# Side-chain changes in a nanobody designed against ribosomal protein uL14c

Target, large ribosomal subunit protein uL14c from green plants (Viridiplantae): MIQPQTHLNVADNSGARELMCIQIIGASNRRYAHIGDIIVAVIKEAVPNMPLERSEVVRAVIVRTRKELKRDNGMIIRYDDNAAVVIDQEGNPKGTRIFGAIPRELRQFNFTKIVSLAPEVL

Starting nanobody (VHH): EVQLVESGGGVVQPGGSLRLSCAASGFDSRYFIMAWYRQAAGIERELIASISIKGKIKYVDSVKGRFTISRDNSENTMYLQMNSLRAEDTGLYYCAYAVYDPREPDYWGQGTLVTVSS

Structure prediction before any mutation:
Amino acid sequence: MIQPQTHLNVADNSGARELMCIQIIGASNRRYAHIGDIIVAVIKEAVPNMPLERSEVVRAVIVRTRKELKRDNGMIIRYDDNAAVVIDQEGNPKGTRIFGAIPRELRQFNFTKIVSLAPEVL
Amino acid sequence: EVQLVESGGGVVQPGGSLRLSCAASGFDSRYFIMAWYRQAAGIERELIASISIKGKIKYVDSVKGRFTISRDNSENTMYLQMNSLRAEDTGLYYCAYAVYDPREPDYWGQGTLVTVSS
């Protein structure tokens, strides 16, 4: 489950490598973030000589979770990691590439640019 | 639960002073840009002061020299010290936080009313 203090991998080439969740952004004070939710996170690891640095605070959208995602047809999807994509204020990815698989539900949550950059959409 | 709760508003005479507080709970405000806005009747909310994560402070010209923003990390609280108050400072004062830009806040408090009148 993704909540404050959860560490996440970064699934893009923005320069951030690892995030720690600080807060979940949403319509209510939810305790857990799910795929498609936006979080506020601090960068814990970053690629050297890139614009994003350790200790910077960013917005990110959850694109993979270890928690099961149940679909209407009864299919269950579970990922090997918890991962997020760093986004700007507008919800656009800050990077230009997405690494790994992401769920097609992100298109329904209006993250179509992120989906278009992903190598695999499940 | 995430909350921003403003307090310290009231009625004060021109030339007087007030100190507003913005108590944050459910998150650590040190990770955010914190800001004060005000809204007079019939006018849009106006950003008047902000303090960045690293402590860089900005004011709008109309309050420079009269208002002081500060942050107490041990109490997770932001303050606005308002001196030399004028009638045009009357309005509803909101605290807010932002991730990237204080002109586009991610969350707002409920507001506290300041009335400057004799």

The site lay on target strands carrying the hydrophobic I22, V40, V42, V57 and V58 alongside Q23, S55 and R59. Target loops added I25 and the polar D88, Q89, E90 and K94. Residues are numbered sequentially along each chain, without an antibody numbering scheme.

All structures and binding outcomes here came from computation, and none from experiment. Each trial was made from, and compared with, the best design so far, called the parent.

## 1. Y31P

Binder Y31, in CDR1, rested against target I22, V42 and V57. Its change to proline was computed to be strongly unfavorable. No reliable binding pose emerged, perhaps because proline could not cover this hydrophobic patch and also constrained the loop.

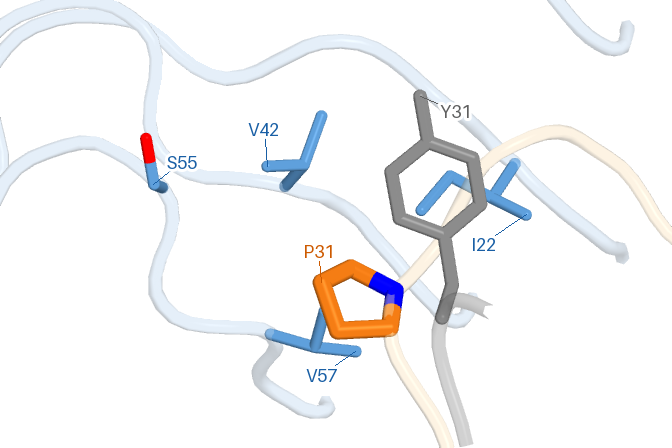
Y31P overlaid on the parent's pose, with the old side chain gray, the new one orange, and target I22, V42, S55 and V57 blue. The close-ups each come from a single predicted structure, whose polar contacts are dashed; some don't hold up in repeat predictions, and the text doesn't count them.

## 2. Y31L and Y100W

Binder Y31 covered the hydrophobic patch, while Y100, in CDR3, contacted target V58, R59, D88, Q89 and K94 and hydrogen-bonded to the backbone of R59 and I87. The pair of changes was computed to be highly unfavorable. The nanobody could not be placed with confidence, and either change might have been responsible.

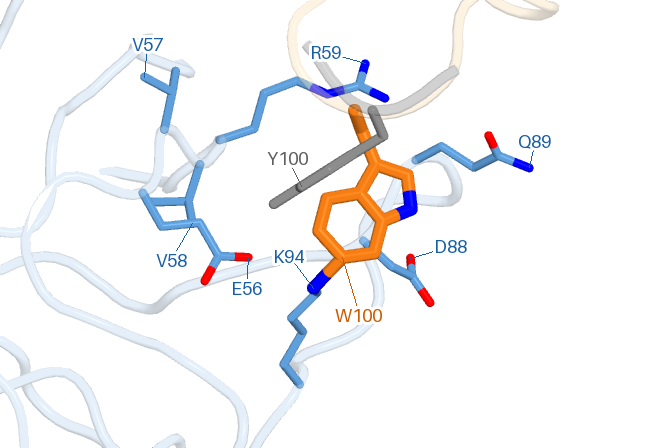
Y100W with target E56 to R59, D88, Q89 and K94.

## 3. I53N and E104R

Binder I53, in CDR2, lay against target V57. E104, in CDR3, touched target Q89, made a backbone hydrogen bond to it and sat near E90. Together the changes were computed to be favorable, and both were carried forward. N53 only grazed V57, whereas R104 kept the Q89 contacts and formed a salt bridge with E90. Turning repulsion into attraction was a plausible cause, although neither change was tested alone.

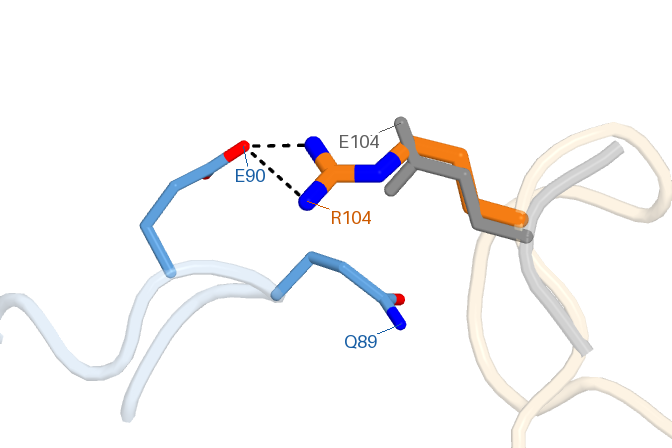
E104R with target Q89 and E90.

## 4. V99A

In CDR3, binder V99 sat among target V40, V57, V58 and R59. Shortening it to alanine was computed to be very unfavorable. No dependable pose remained, suggesting that a single methyl group was too small to fill this space.

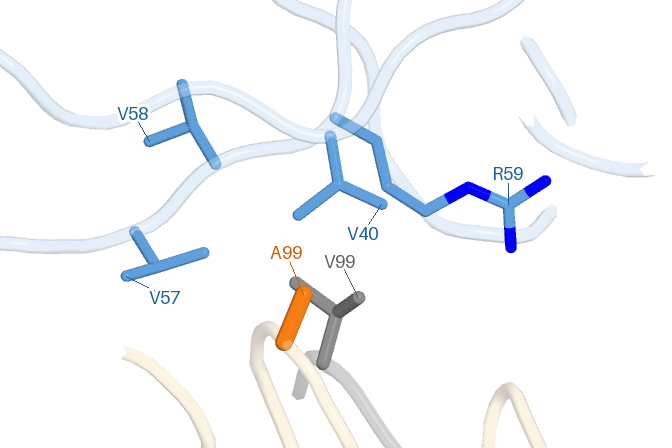
V99A with target V40, V57, V58 and R59.

## 5. Y100Q

Binder Y100 spanned the target's R59 strand and Q89 loop. Glutamine here was computed to be strongly unfavorable. It merely brushed target V57, V58, R59, Q89 and K94, and binder Y97 lost its hydrogen bond to target Q23. A flexible amide apparently replaced neither the ring's packing nor the tyrosine's hydrogen bonds.

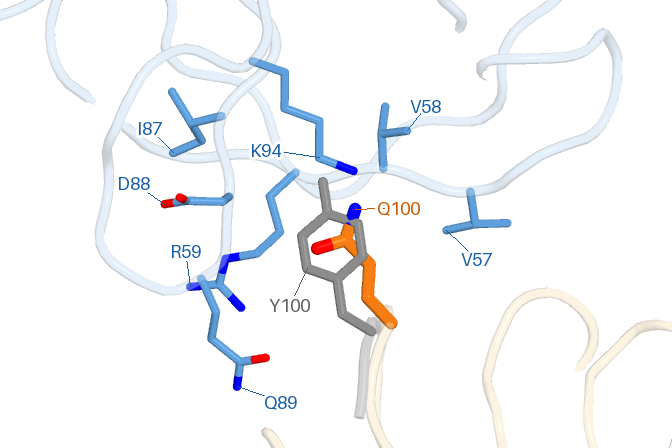
Y100Q with target V57 to R59, I87 to Q89 and K94.

## 6. R104K

Binder R104 contacted target Q89 and paired with E90. The change to lysine was computed to be about neutral, and the parent kept arginine. K104 reproduced the packing, backbone hydrogen bond and salt bridge, so positive charge probably mattered more than the group carrying it.

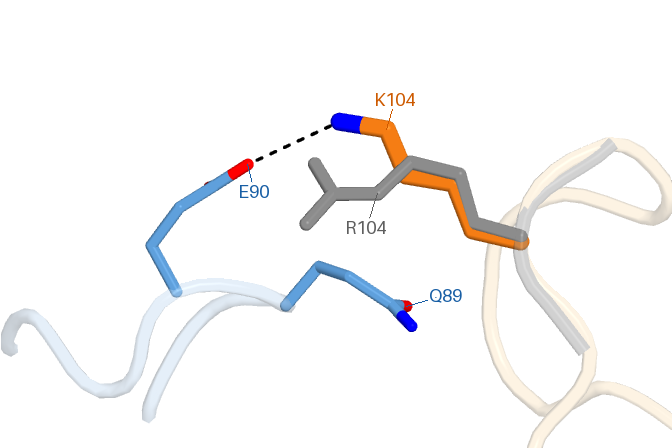
R104K with target Q89 and E90.

## 7. Y100F

Besides its packing, binder Y100 made hydrogen bonds to the target backbone at R59 and I87. Removing its hydroxyl was computed to be highly unfavorable. The variant had no reliable pose despite retaining the ring, which suggested that the hydroxyl helped anchor CDR3.

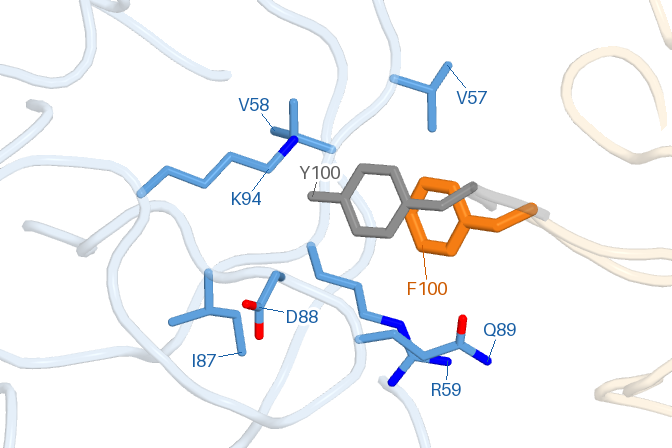
Y100F with target V57 to R59, I87 to Q89 and K94.

## 8. Y97T

Binder Y97, in CDR3, hydrogen-bonded to target Q23. Threonine was computed to be favorable and became part of the parent. T97 made no persistent target contact, but binder Y31 gained packing against target V42, as did binder D106 against target I25. Binder R104 lost its backbone hydrogen bond to target Q89. The smaller residue may have let neighboring loops settle onto the hydrophobic surface.

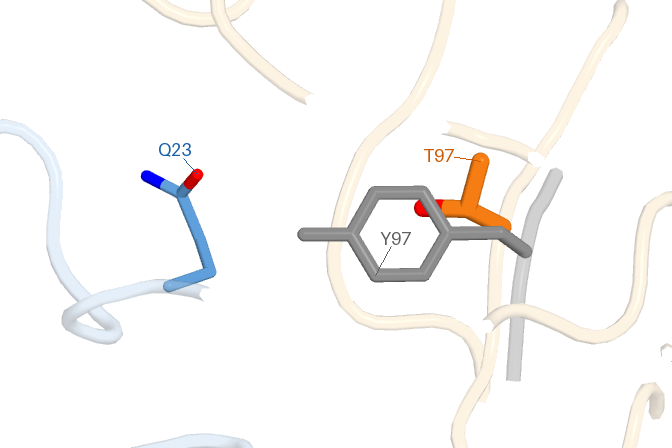
Y97T with target Q23.

## 9. Y31I

Binder Y31 lay across target I22, V42 and V57. Isoleucine was computed to be unfavorable by a wide margin. It reached only I22, and binder F32 and D106 lost contact with target Q23 and I25, respectively, although binder R104 recovered its hydrogen bond to target Q89. The patch seemed to need the reach of the tyrosine ring as well as hydrophobicity.

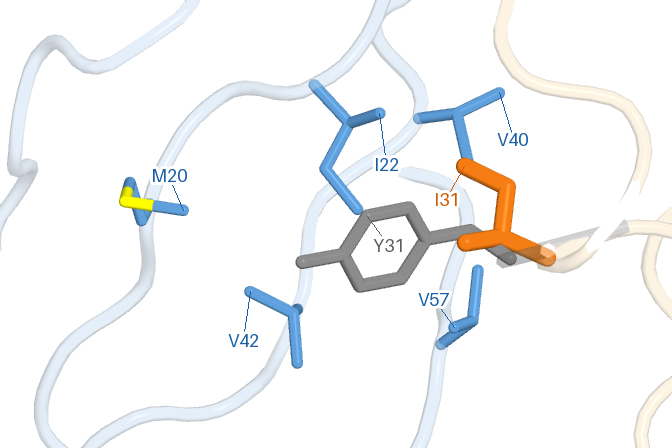
Y31I with target M20, I22, V40, V42 and V57.

## 10. N53W and K54N

In CDR2, binder N53 and K54 lightly touched target V57 and E56, respectively. This combination was computed to be very unfavorable. W53 lay against target S55 and E56, while N54 had no lasting contact. Binder R104 regained its bond to target Q89, but binder D106 left target I25. The bulky tryptophan may have shifted the nanobody, though its effect was not isolated.

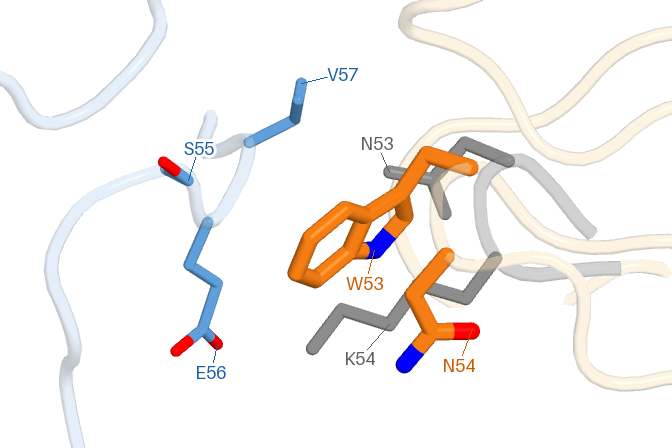
N53W and K54N with target S55, E56 and V57.

## 11. D106L

Binder D106, in CDR3, touched target I25 and formed a salt bridge with R59. The change to leucine was computed to be favorable and was retained. L106 kept the I25 contact without the salt bridge. A nonpolar partner for I25 was probably worth more than an ion pair competing with water.

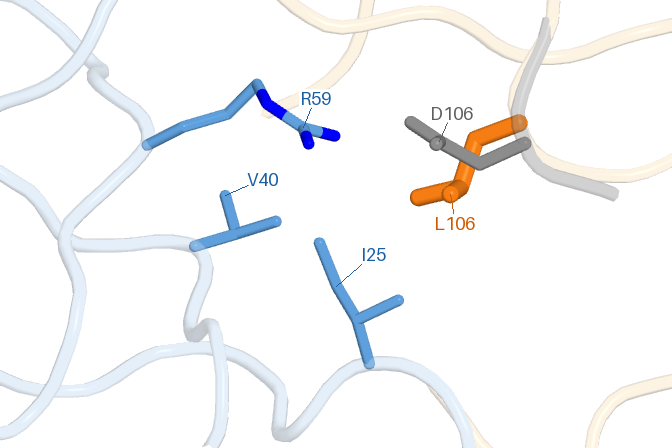
D106L with target I25, V40 and R59.

## 12. V99D

Binder V99 nestled against target V40, V57, V58 and R59. Aspartate at this position was computed to be strongly unfavorable. D99 touched V40 and formed a salt bridge with R59 but lost V57 and V58. Binder Y100, R104 and L106 also lost packing against target K94, Q89 and I25, respectively. Burying a charge among valines likely cost more than the ion pair returned.

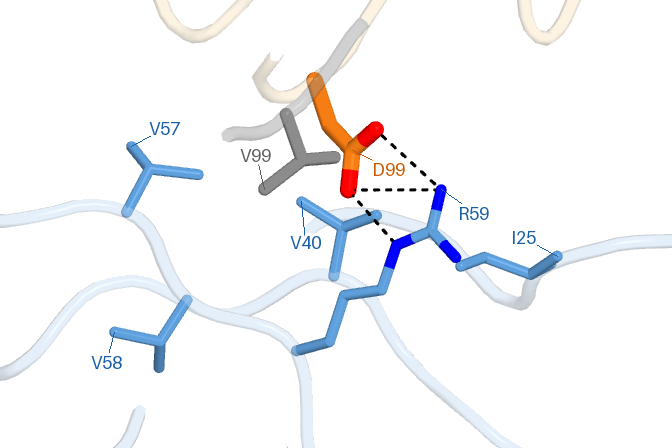
V99D with target I25, V40 and V57 to R59.

## 13. K54E and Y100H

In this parent, binder K54 hydrogen-bonded to target S55, and binder Y100 packed against target I87 in addition to its earlier partners. The two changes were computed to be highly unfavorable. E54 had no stable contact, H100 only skimmed target V57 and V58, and binder V99 lost target V58 and R59. Loss of the tyrosine could explain this, given trials 5 and 7, but K54E may have contributed.

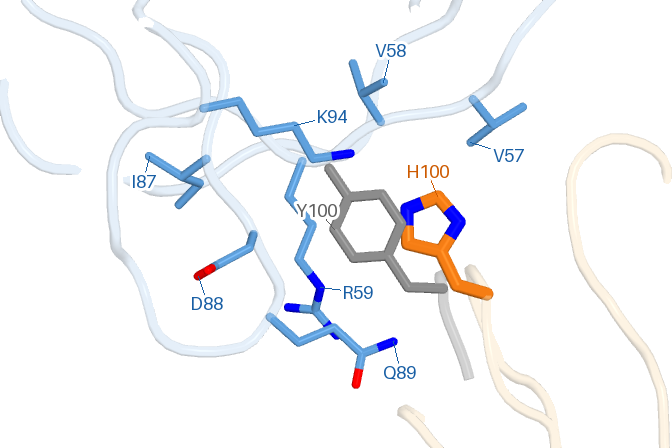
Y100H with target V57 to R59, I87 to Q89 and K94.

## 14. T97R

Binder T97 had no persistent contact with the target. Introducing arginine was computed to be very unfavorable. No trustworthy pose was found, so contacts offered no explanation. A long, charged side chain may have crowded the base of CDR3.

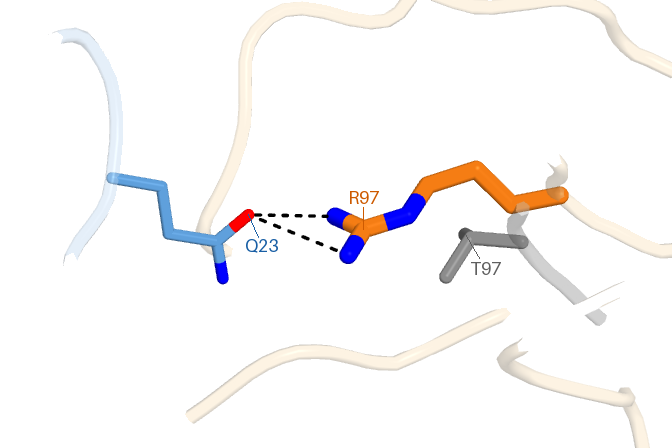
T97R with target Q23.

## 15. K54Q

Binder K54 formed a hydrogen bond with target S55. Glutamine was computed to be roughly neutral, and lysine stayed. Q54 made only faint contact with S55, implying that neither the bond nor the positive charge contributed much.

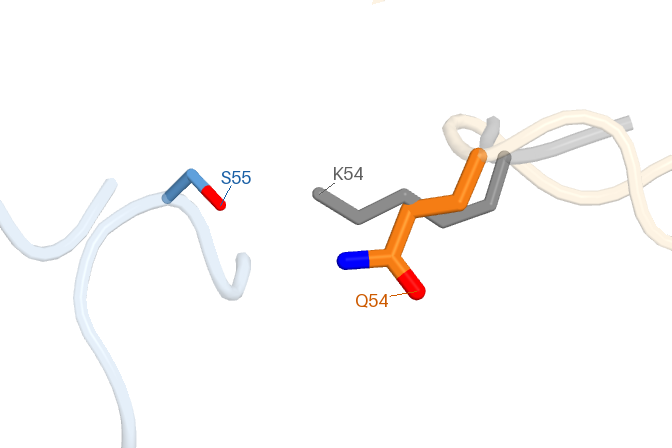
K54Q with target S55.

## 16. F27S

Binder F27, in CDR1, only grazed target Q23 in this parent. The change to serine was computed to be unfavorable. S27 hydrogen-bonded to Q23, and binder V2 and Y107 gained packing against the same residue. These added contacts did not explain the result; the phenyl ring may have supported the shape of CDR1.

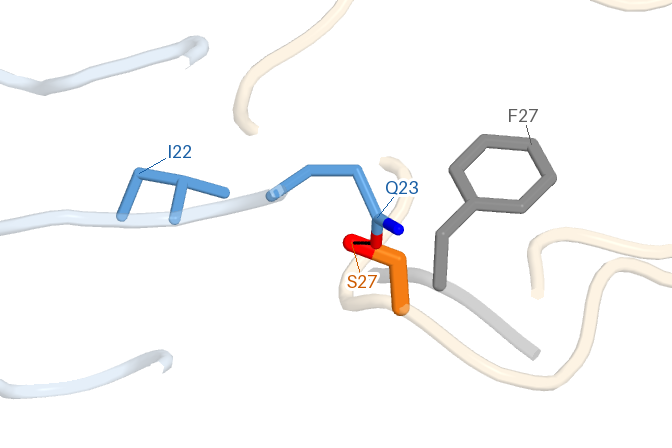
F27S with target I22 and Q23.

## 17. F32R and Y100F

Binder F32, in CDR1, rested on target Q23 and V40, while binder Y100 bonded to the target backbone at R59 and I87. Changing both was computed to be strongly unfavorable, and no reliable pose emerged. Because Y100F alone had done the same in an earlier parent, the effect of F32R remained unknown.

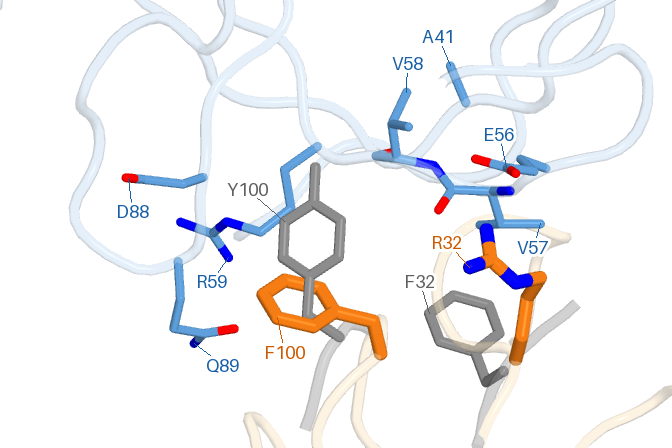
Y100F and F32R overlaid on the parent's pose, with target A41, E56 to R59, D88 and Q89.

## 18. Y100R

Binder Y100 contacted target V58, R59, I87, D88, Q89 and K94. Arginine was computed to be unfavorable. R100 formed a salt bridge with target E56 and a hydrogen bond to the V57 backbone, but lay near the like charge of K94. Binder R104 regained its hydrogen bond to target Q89. The new polar contacts probably compensated only partly for the lost tyrosine.

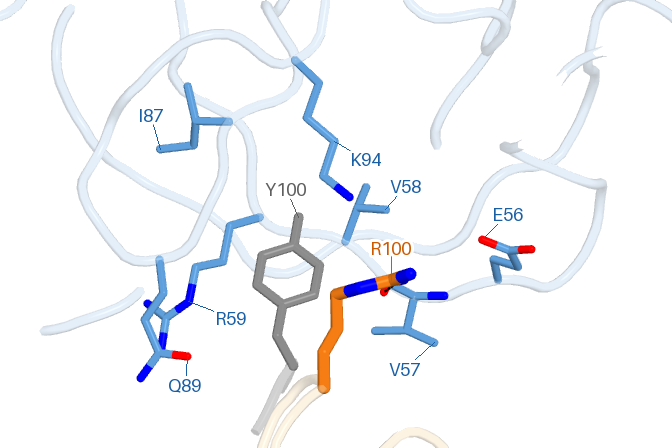
Y100R with target E56 to R59, I87, Q89 and K94.

## The resulting design and the target's preferences

The best design came from trial 11 and carried I53N, Y97T, E104R and D106L. It was computed to be far more favorable than the start, with a confidently predicted interface.

Final nanobody: EVQLVESGGGVVQPGGSLRLSCAASGFDSRYFIMAWYRQAAGIERELIASISNKGKIKYVDSVKGRFTISRDNSENTMYLQMNSLRAEDTGLYYCATAVYDPRRPLYWGQGTLVTVSS

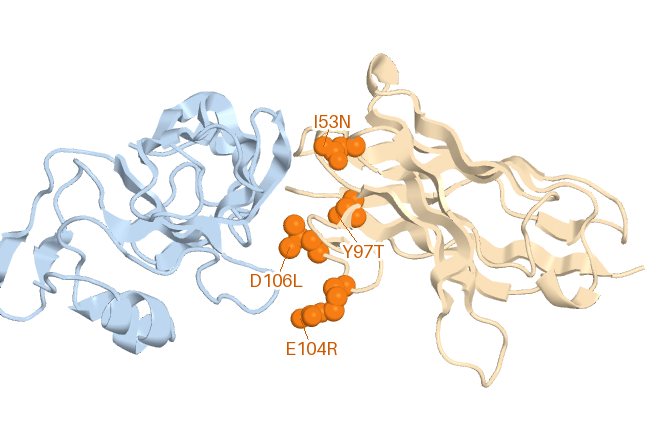
The final complex, with the target pale blue, the binder pale orange and side chains that differ from the start as orange spheres.

The predictions favored an interface carried by three binder residues: tyrosine at 31 across target I22, V42 and V57; valine at 99 among target V40, V57, V58 and R59; and tyrosine at 100, both packing and bonding to the target backbone at R59 and I87. Around these, they favored a small residue such as threonine at binder position 97, leucine at 106 against target I25, phenylalanine at 27 and, probably, arginine or lysine at 104 opposite target E90. Binder F32 covered target Q23 and V40 but was never changed alone, while position 54 accepted lysine or glutamine.

The predictions disfavored every tested replacement of binder Y31 or Y100, a smaller or charged residue at 99, arginine at 97, and the N53W and K54N pair. On this target, a new hydrogen bond or salt bridge was not predicted to make up for lost hydrophobic and aromatic packing.